The target is propanediol dehydratase from Lactobacillales.

Target sequence: MVSRPTIYITKMTPQTELSHLLYGMEEEEIPGELKENQQLDLIAAAYEQALKSPLEVGIAVNEKQAVLHFKSLPEKEPLFVVDNNEESMMTLGKNAARLVKGIPFKLDV

Starting minibinder sequence: NEEEIKELLKLLEEIYEEFKKSNGGNGELRKEFRILQVRLAQFKKKSKKGEATSKDFEDLVDEAKNILDKAKQ

In silico complex, binder last:
């Protein structure tokens, strides 16, 4: 009856590629769900999704960048901002799931 | 700097290993760990911009060790 809670994701444009982001989340076993968003600003969109998601993690993606946000952070200080390329999106998806699960992030040094 | 990030990441892995062993992380301690991870990510961003301080690092190490001690109890 009640579907499992998900990370909320917004595409800012229809052309935005999400496959690697979704793969990263799937590999870490936390589902993401596309949700519409009225925000025009990438960071604001991610933050709104973090506020709405039962998992408190929100992601907004355009053709150049992705933003991962977390409910407890100040709106103007998103957790991650990455380029929209295959490797960075995969890692972002994994880290979104890892944030939810409370396990260590995969971070470059 | 890079060595500081590596030290913090190692501490977080140690905390996670303790969570796997005994208590699976109680709800409060898991919340503390999530906050610590978020702060580490923010510290990494500040460090890359040259804005991180020694105090930022020391505060994170102290909190990580505190959580690690609690996880071992």
């Amino acid at each position: 009856m009640v579907s499992r809670p998900t990370i909320y994701i917004t595409k800012m444009t229809p052309q935005t590629e999400l496959s690697h982001l979704l793969y990263g989340m799937e590999e870490e076993e936390i589902p993401g769900e596309l949700k519409e968003n009225q925000q025009l600003d990438l960071i604001a969109a991610a933050y709104e999704q973090a506020l709405k998601s039962p998992l408190e993690v929100g992601i907004a993606v355009n053709e150049k960048q992705a933003v991962l946000h977390f409910k407890s952070l100040p709106e103007k200080e998103p957790l991650f901002v990455v380029d929209n390329n295959e490797e960075s999106m995969m890692t972002l998806g994994k880290n979104a799931a890892r944030l939810v699960k409370g396990i260590p992030f995969k971070l470059d040094v | 700097n890079e060595e500081e990030i590596k030290e913090l990441l190692k501490l977080l892995e140690e905390i996670y290993e303790e969570f796997k062993k005994s208590n699976g992380g109680n709800g409060e301690l898991r919340k503390e760990f999530r906050i610590l991870q978020v702060r580490l990510a923010q510290f990494k961003k500040k460090s890359k911009k040259g804005e991180a301080t020694s105090k930022d690092f020391e505060d994170l190490v102290d909190e990580a060790k505190n959580i690690l001690d609690k996880a071992k109890q």

All structures and binding effects described here are computed predictions, not measurements.

## Trial 1: Two aromatic residues

What happens with Y to A at position 16 and F to Y at position 33? In the starting binder, our first parent, Y16 rests against the target's I103 and P104, while F33 touches those residues and G102.

The pair is expected to hurt. A16 reaches only the target's P104, while Y33 keeps G102 and I103 but loses P104. Thinner coverage of this target loop may be the cause, though either substitution could be responsible.

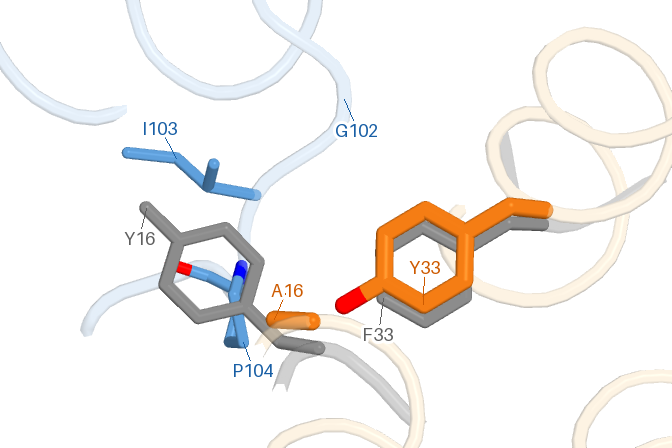
Y to A at position 16 and F to Y at position 33, with old side chains gray, new ones orange, and the target's G102, I103 and P104 blue. The close-ups each come from a single predicted structure, whose polar contacts are dashed; the discussion ignores those that don't recur across predictions.

## Trial 2: Along the first helix

What if Y to A at position 16 comes with K to R at position 6 instead? The parent's Y16 covers the target's I103 and P104, and its K6 meets V109.

This variant ranks lower too. R6 still meets the target's V109, but A16 loses I103, and the binder's unchanged F33 slips off I103 and P104. Both trials remove the ring at position 16, which suggests that it matters.

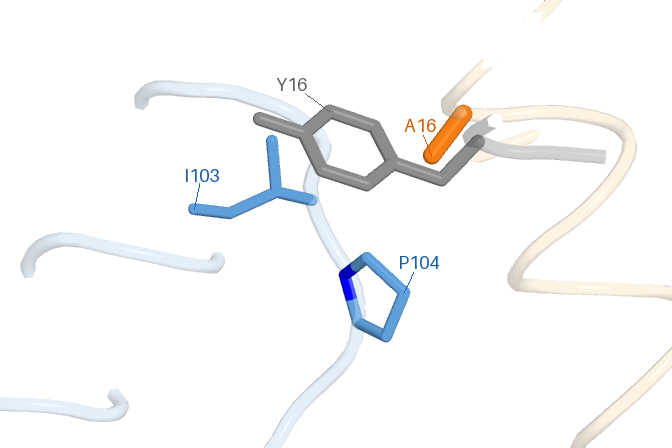
Y to A at position 16, beside the target's I103 and P104.

## Trial 3: Methionine and aspartate

How does the binder take L to M at position 9 and A to D at position 41? L9 only grazes the target's L107 and V109, while A41, on the second helix, sits against the target's L79 and F80.

The combination is predicted to impair binding severely, and the variant cannot be placed reliably on the target. A plausible cause is the cost of burying a charged aspartate among hydrophobic side chains, although the methionine may contribute.

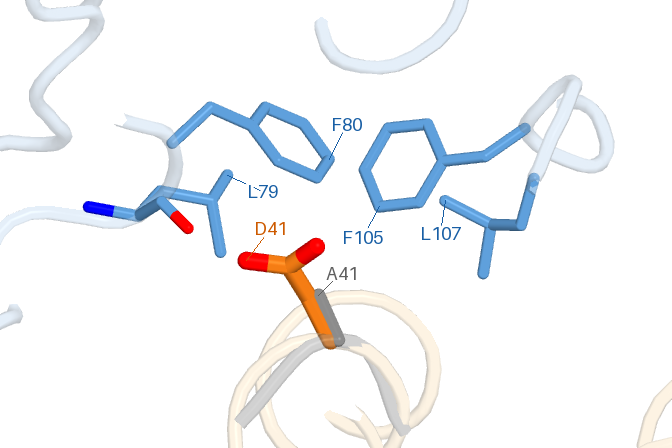
A to D at position 41, with the variant laid onto the parent's pose near the target's L79, F80, F105 and L107.

## Trial 4: Positions 6, 19 and 37

What comes of K to R at position 6, F to L at position 19 and Q to A at position 37? K6 touches the target's V109, and F19 has no lasting contact. Q37 hydrogen-bonds to the target backbone at I103 and F105 and lies against P104 and F105.

The ranking is about the same, so the parent stays. R6 keeps the target's V109, L19 stays out of contact, and A37 touches F105 without the hydrogen bonds. Those bonds may add little net benefit, since polar groups must give up water to form them.

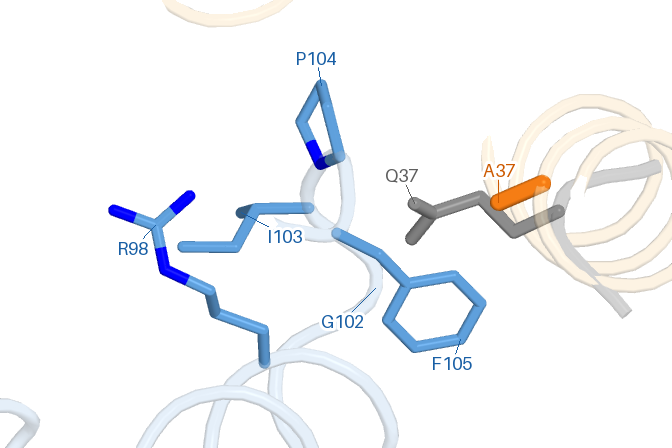
Q to A at position 37, with the target's R98 and G102 through F105.

## Trial 5: A leucine isomer

Does L to I at position 12 make a difference? The binder's L12 makes only glancing contact with the target's P104.

This substitution is predicted to improve binding, and the variant becomes the parent. I12 now sits against P104. Elsewhere, the binder's Q37 gains a hydrogen bond to the target's G102 backbone and its A41 reaches F105, while its F33 loses G102 and I103. Isoleucine branches closer to the backbone than leucine does, which may put its bulk where the proline ring can meet it.

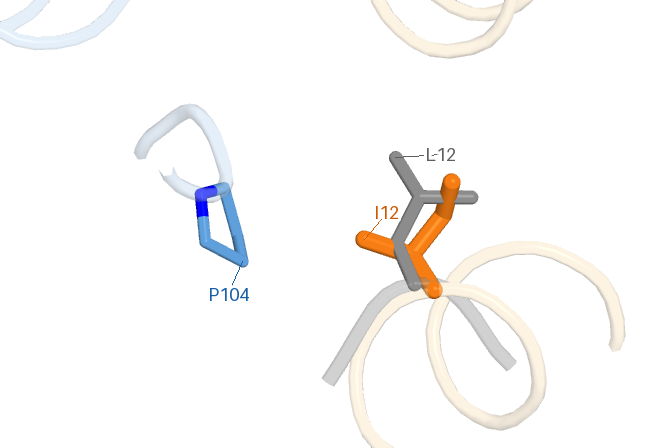
L to I at position 12, next to the target's P104.

## Trial 6: A pair of tyrosines

What about A to Y at position 41 with K to Y at position 44? In this parent, A41 touches the target's F80 and F105. K44 lies along the target's L107 and D108 and hydrogen-bonds to the D108 backbone.

The variant ranks far lower. Y41 contacts the target's L79, F80 and L107, and Y44 preserves the lysine's contacts, but the binder's K45 loses its hydrogen bond to the target's P78. The contacts alone hardly explain so large a drop. Tyrosine may be too bulky at 41, or the positive charge at 44 may be missed.

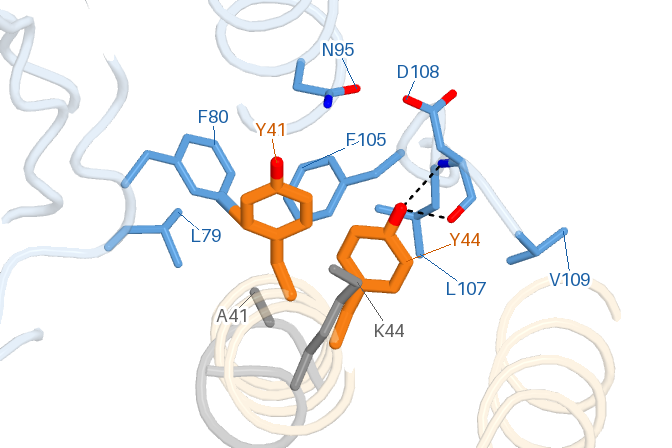
A to Y at position 41 and K to Y at position 44, among target residues including L79, F80, F105, L107 and D108.

## Trial 7: Proline and valine

How do N to P at position 26 and A to V at position 41 fare? N26 lies in a binder loop without steady target contact, and A41 meets the target's F80 and F105.

Together they are expected to help, and both are carried forward. V41 touches the target's L79, F80, F105 and L107, and the binder's K44 picks up V109. Valine seems to fill this hydrophobic patch without aspartate's charge or tyrosine's bulk. Proline could also help by stiffening the loop, so the credit stays with the pair.

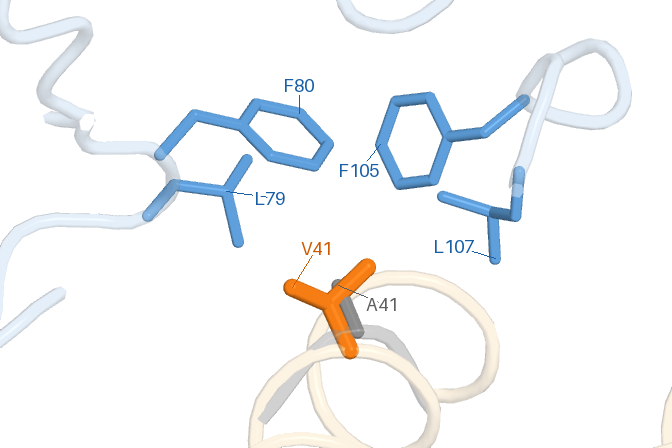
A to V at position 41, with the target's L79, F80, F105 and L107.

## Trial 8: Three smaller residues

What follows from I to V at position 12, Y to G at position 16 and Q to A at position 37? I12 touches the target's P104, and Y16 touches I103 and P104. Q37 leans on the target's F105 and hydrogen-bonds to the backbone of G102, I103 and F105.

Predicted binding suffers greatly. V12 keeps the target's P104 and A37 keeps F105, but the hydrogen bonds disappear and G16 scarcely reaches P104. Glycine is the leading suspect, since it removes the ring and tends to destabilize helices, whereas A37 is tolerated in trial 4.

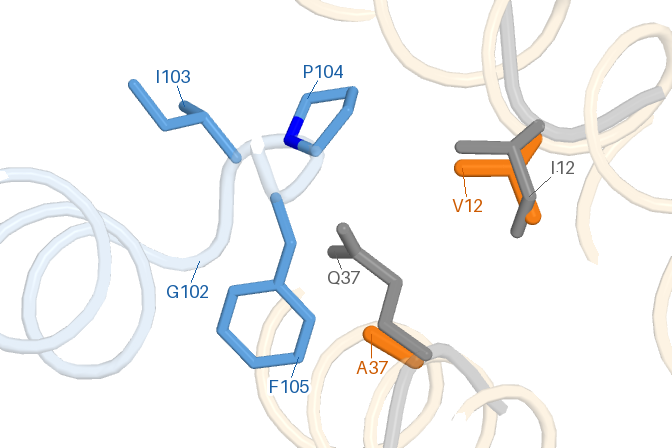
Q to A at position 37 and I to V at position 12, beside the target's G102 through F105.

## Trial 9: One methyl group

What does I to V at position 12 do alone? The parent's I12 rests on the target's P104.

The ranking hardly moves, and isoleucine stays. V12 holds the same contact, consistent with the idea that branching near the backbone suits this spot. That also strengthens the suspicion of glycine in trial 8.

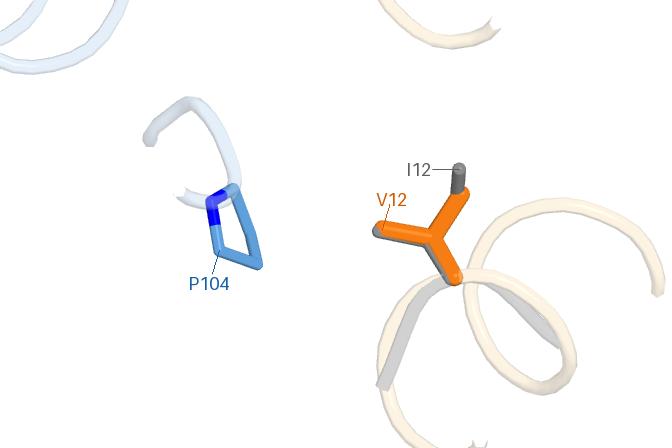
I to V at position 12, next to the target's P104.

## Trial 10: Positions 2, 37 and 40

Where do E to V at position 2, Q to I at position 37 and L to W at position 40 lead? E2 touches the target's V109, and L40 brushes L107. Q37 contacts the target's F105 and bonds to the backbone of G102, I103 and F105.

This set is expected to hurt badly, and no dependable bound arrangement emerges. Isoleucine might crowd the target's polar backbone without offering a hydrogen bond, or tryptophan might not fit. The trial cannot separate these possibilities.

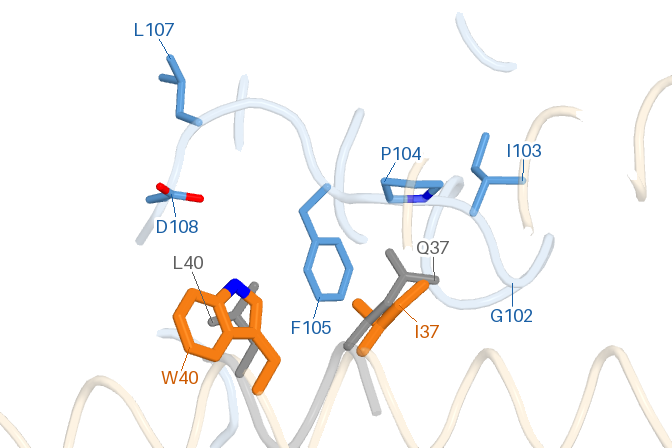
Q to I at position 37 and L to W at position 40, with the target's G102 through F105, L107 and D108.

## Trial 11: Alanine at 38

How does V to A at position 38 play out? The binder's V38 nestles against the target's L73 and L79.

The variant ranks lower. A38 only skims the target's L73, L79 and F105, and new contacts from the binder's F33 and Q37 do not compensate. Alanine is probably too short to cover this hydrophobic surface.

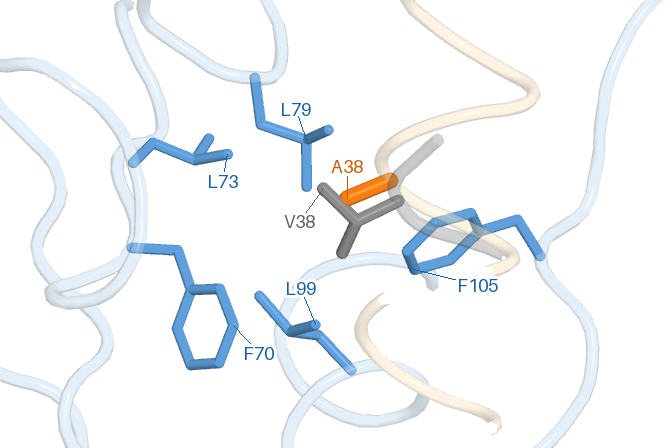
V to A at position 38, among the target's F70, L73, L79, L99 and F105.

## Trial 12: Two leucines and an arginine

What is the effect of E to L at position 2, K to R at position 10 and Q to L at position 42? E2 meets the target's V109, K10 has no consistent contact, and Q42 lightly touches the target's L73, E77, P78 and L79.

The trio is predicted to improve binding, and all three enter the parent. L2 keeps the target's V109, R10 remains out of contact, and L42 grazes L73 and E77. The binder's Q37 loses its hydrogen bond to the target's F105, and its K44 loses V109. These contacts do not explain the gain, though leucine may be a better neighbor than glutamate for the hydrophobic V109.

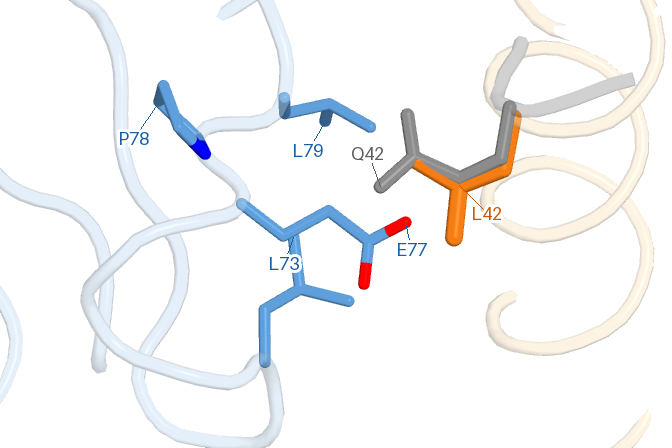
Q to L at position 42, near the target's L73, E77, P78 and L79.

## Trial 13: Along the second helix

How does the design respond to R to L at position 34, Q to F at position 37 and K to M at position 45? R34 forms a salt bridge with the target's E56 and touches F70, L99 and G102. Q37 bonds to the target's G102 backbone and touches F105, while K45 bonds to the backbone of the target's P78 and L79.

It ranks far lower, with no trustworthy placement on the target. The replacements cannot reproduce those polar interactions, and phenylalanine may be too large at 37. Any of these changes could account for the loss.

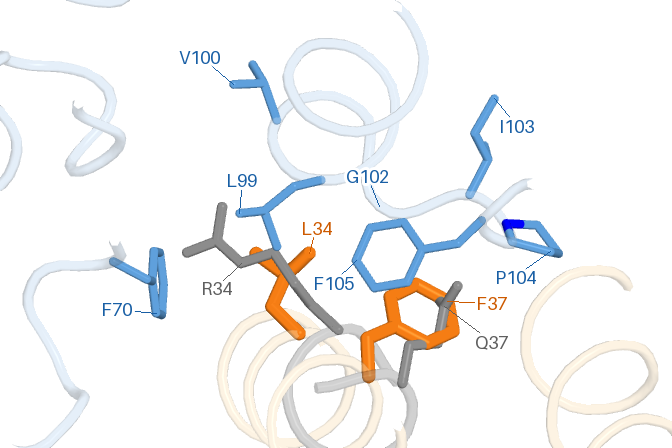
R to L at position 34 and Q to F at position 37, with target residues including F70, L99, G102 and F105.

## Trial 14: Two glutamines

Do E to Q at position 4 and K to Q at position 31 change anything? Neither binder residue is in regular contact with the target.

Predicted binding is essentially unchanged, and the parent is retained. Neither glutamine engages the target, although the binder's Q37 regains its hydrogen bond to the target's F105. The two charges probably lie too far from the interface to matter much.

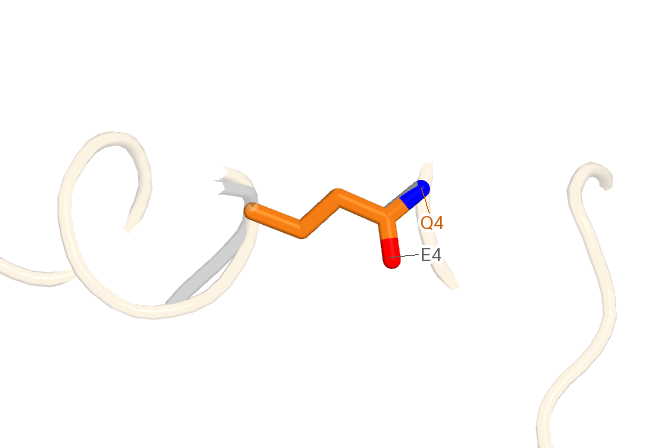
E to Q at position 4, with no target residue close enough to draw.

## Trial 15: Serine at 37

What does Q to S at position 37 bring? The parent's Q37 hydrogen-bonds to the target's G102 backbone and rests against F105.

The variant ranks about level with the parent and is not adopted. S37 loses the bond but still touches the target's F105, which the binder's V38 now reaches too. As in trial 4, a small residue is tolerated, suggesting that fit matters more here than hydrogen bonding.

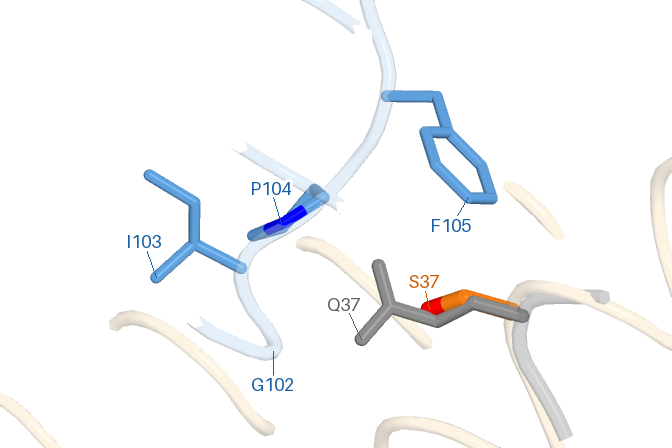
Q to S at position 37, beside the target's G102 through F105.

## Trial 16: Proline at 27

What happens with G to P at position 27? The binder's G27 sits at the start of the second helix and has no persistent target contact.

The substitution is expected neither to help nor to hurt, so glycine stays. P27 also stays clear of the target. Proline is often tolerated in a helix's first turn, which may explain the result.

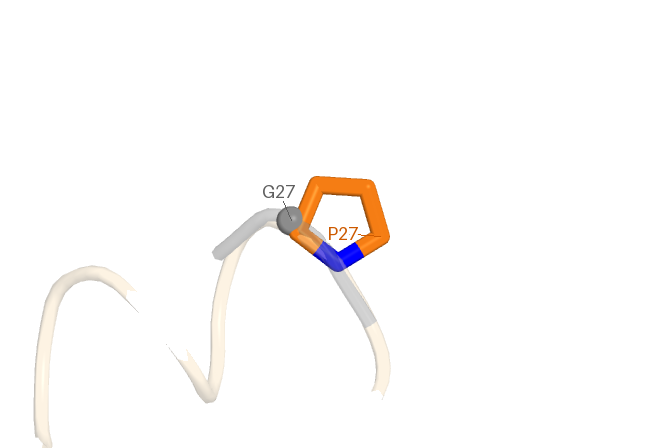
G to P at position 27, with no target residue near enough to show.

## What this target wants

The best design is the one from trial 12, which ranks far higher than the start and has a confidently predicted interface. It carries E to L at position 2, K to R at position 10, L to I at position 12, N to P at position 26, A to V at position 41 and Q to L at position 42.

Final sequence: NLEEIKELLRLIEEIYEEFKKSNGGPGELRKEFRILQVRLVLFKKKSKKGEATSKDFEDLVDEAKNILDKAKQ

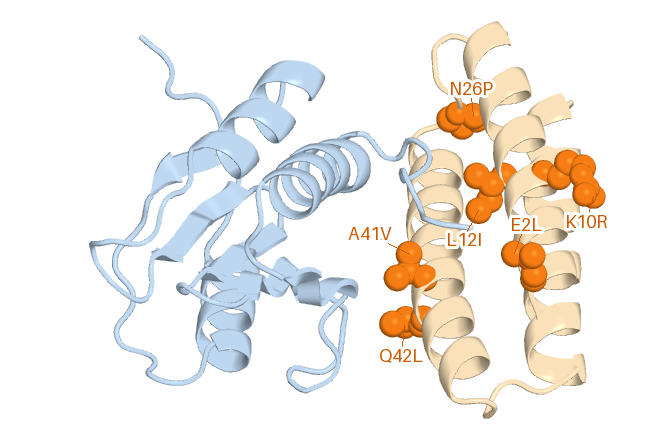
The whole final complex, with the target pale blue, the binder pale orange, and side chains that differ from the start as orange spheres.

The predictions favor modestly sized hydrophobic residues in the binder's second helix. V38 covers the target's F70, L73 and L79, and V41 covers L79, F80, F105 and L107. On the first helix, they favor isoleucine or valine at 12 against the target's P104, and keeping Y16 over I103 and P104. The binder's F33 also meets P104, while its L2 and K6 flank the target's V109.

Around these contacts, the best model keeps the binder's R34 paired with the target's E56, and its K44 and K45 bonded to the target backbone, though none of the three is tested alone. Binder position 37 accepts glutamine or serine, and apparently alanine.

The clearest thing to avoid is shrinking V38 to alanine. On the evidence of combined substitutions, the predictions also disfavor removing the ring at 16, placing aspartate or tyrosine at 41, and putting a bulky hydrophobic residue at 37.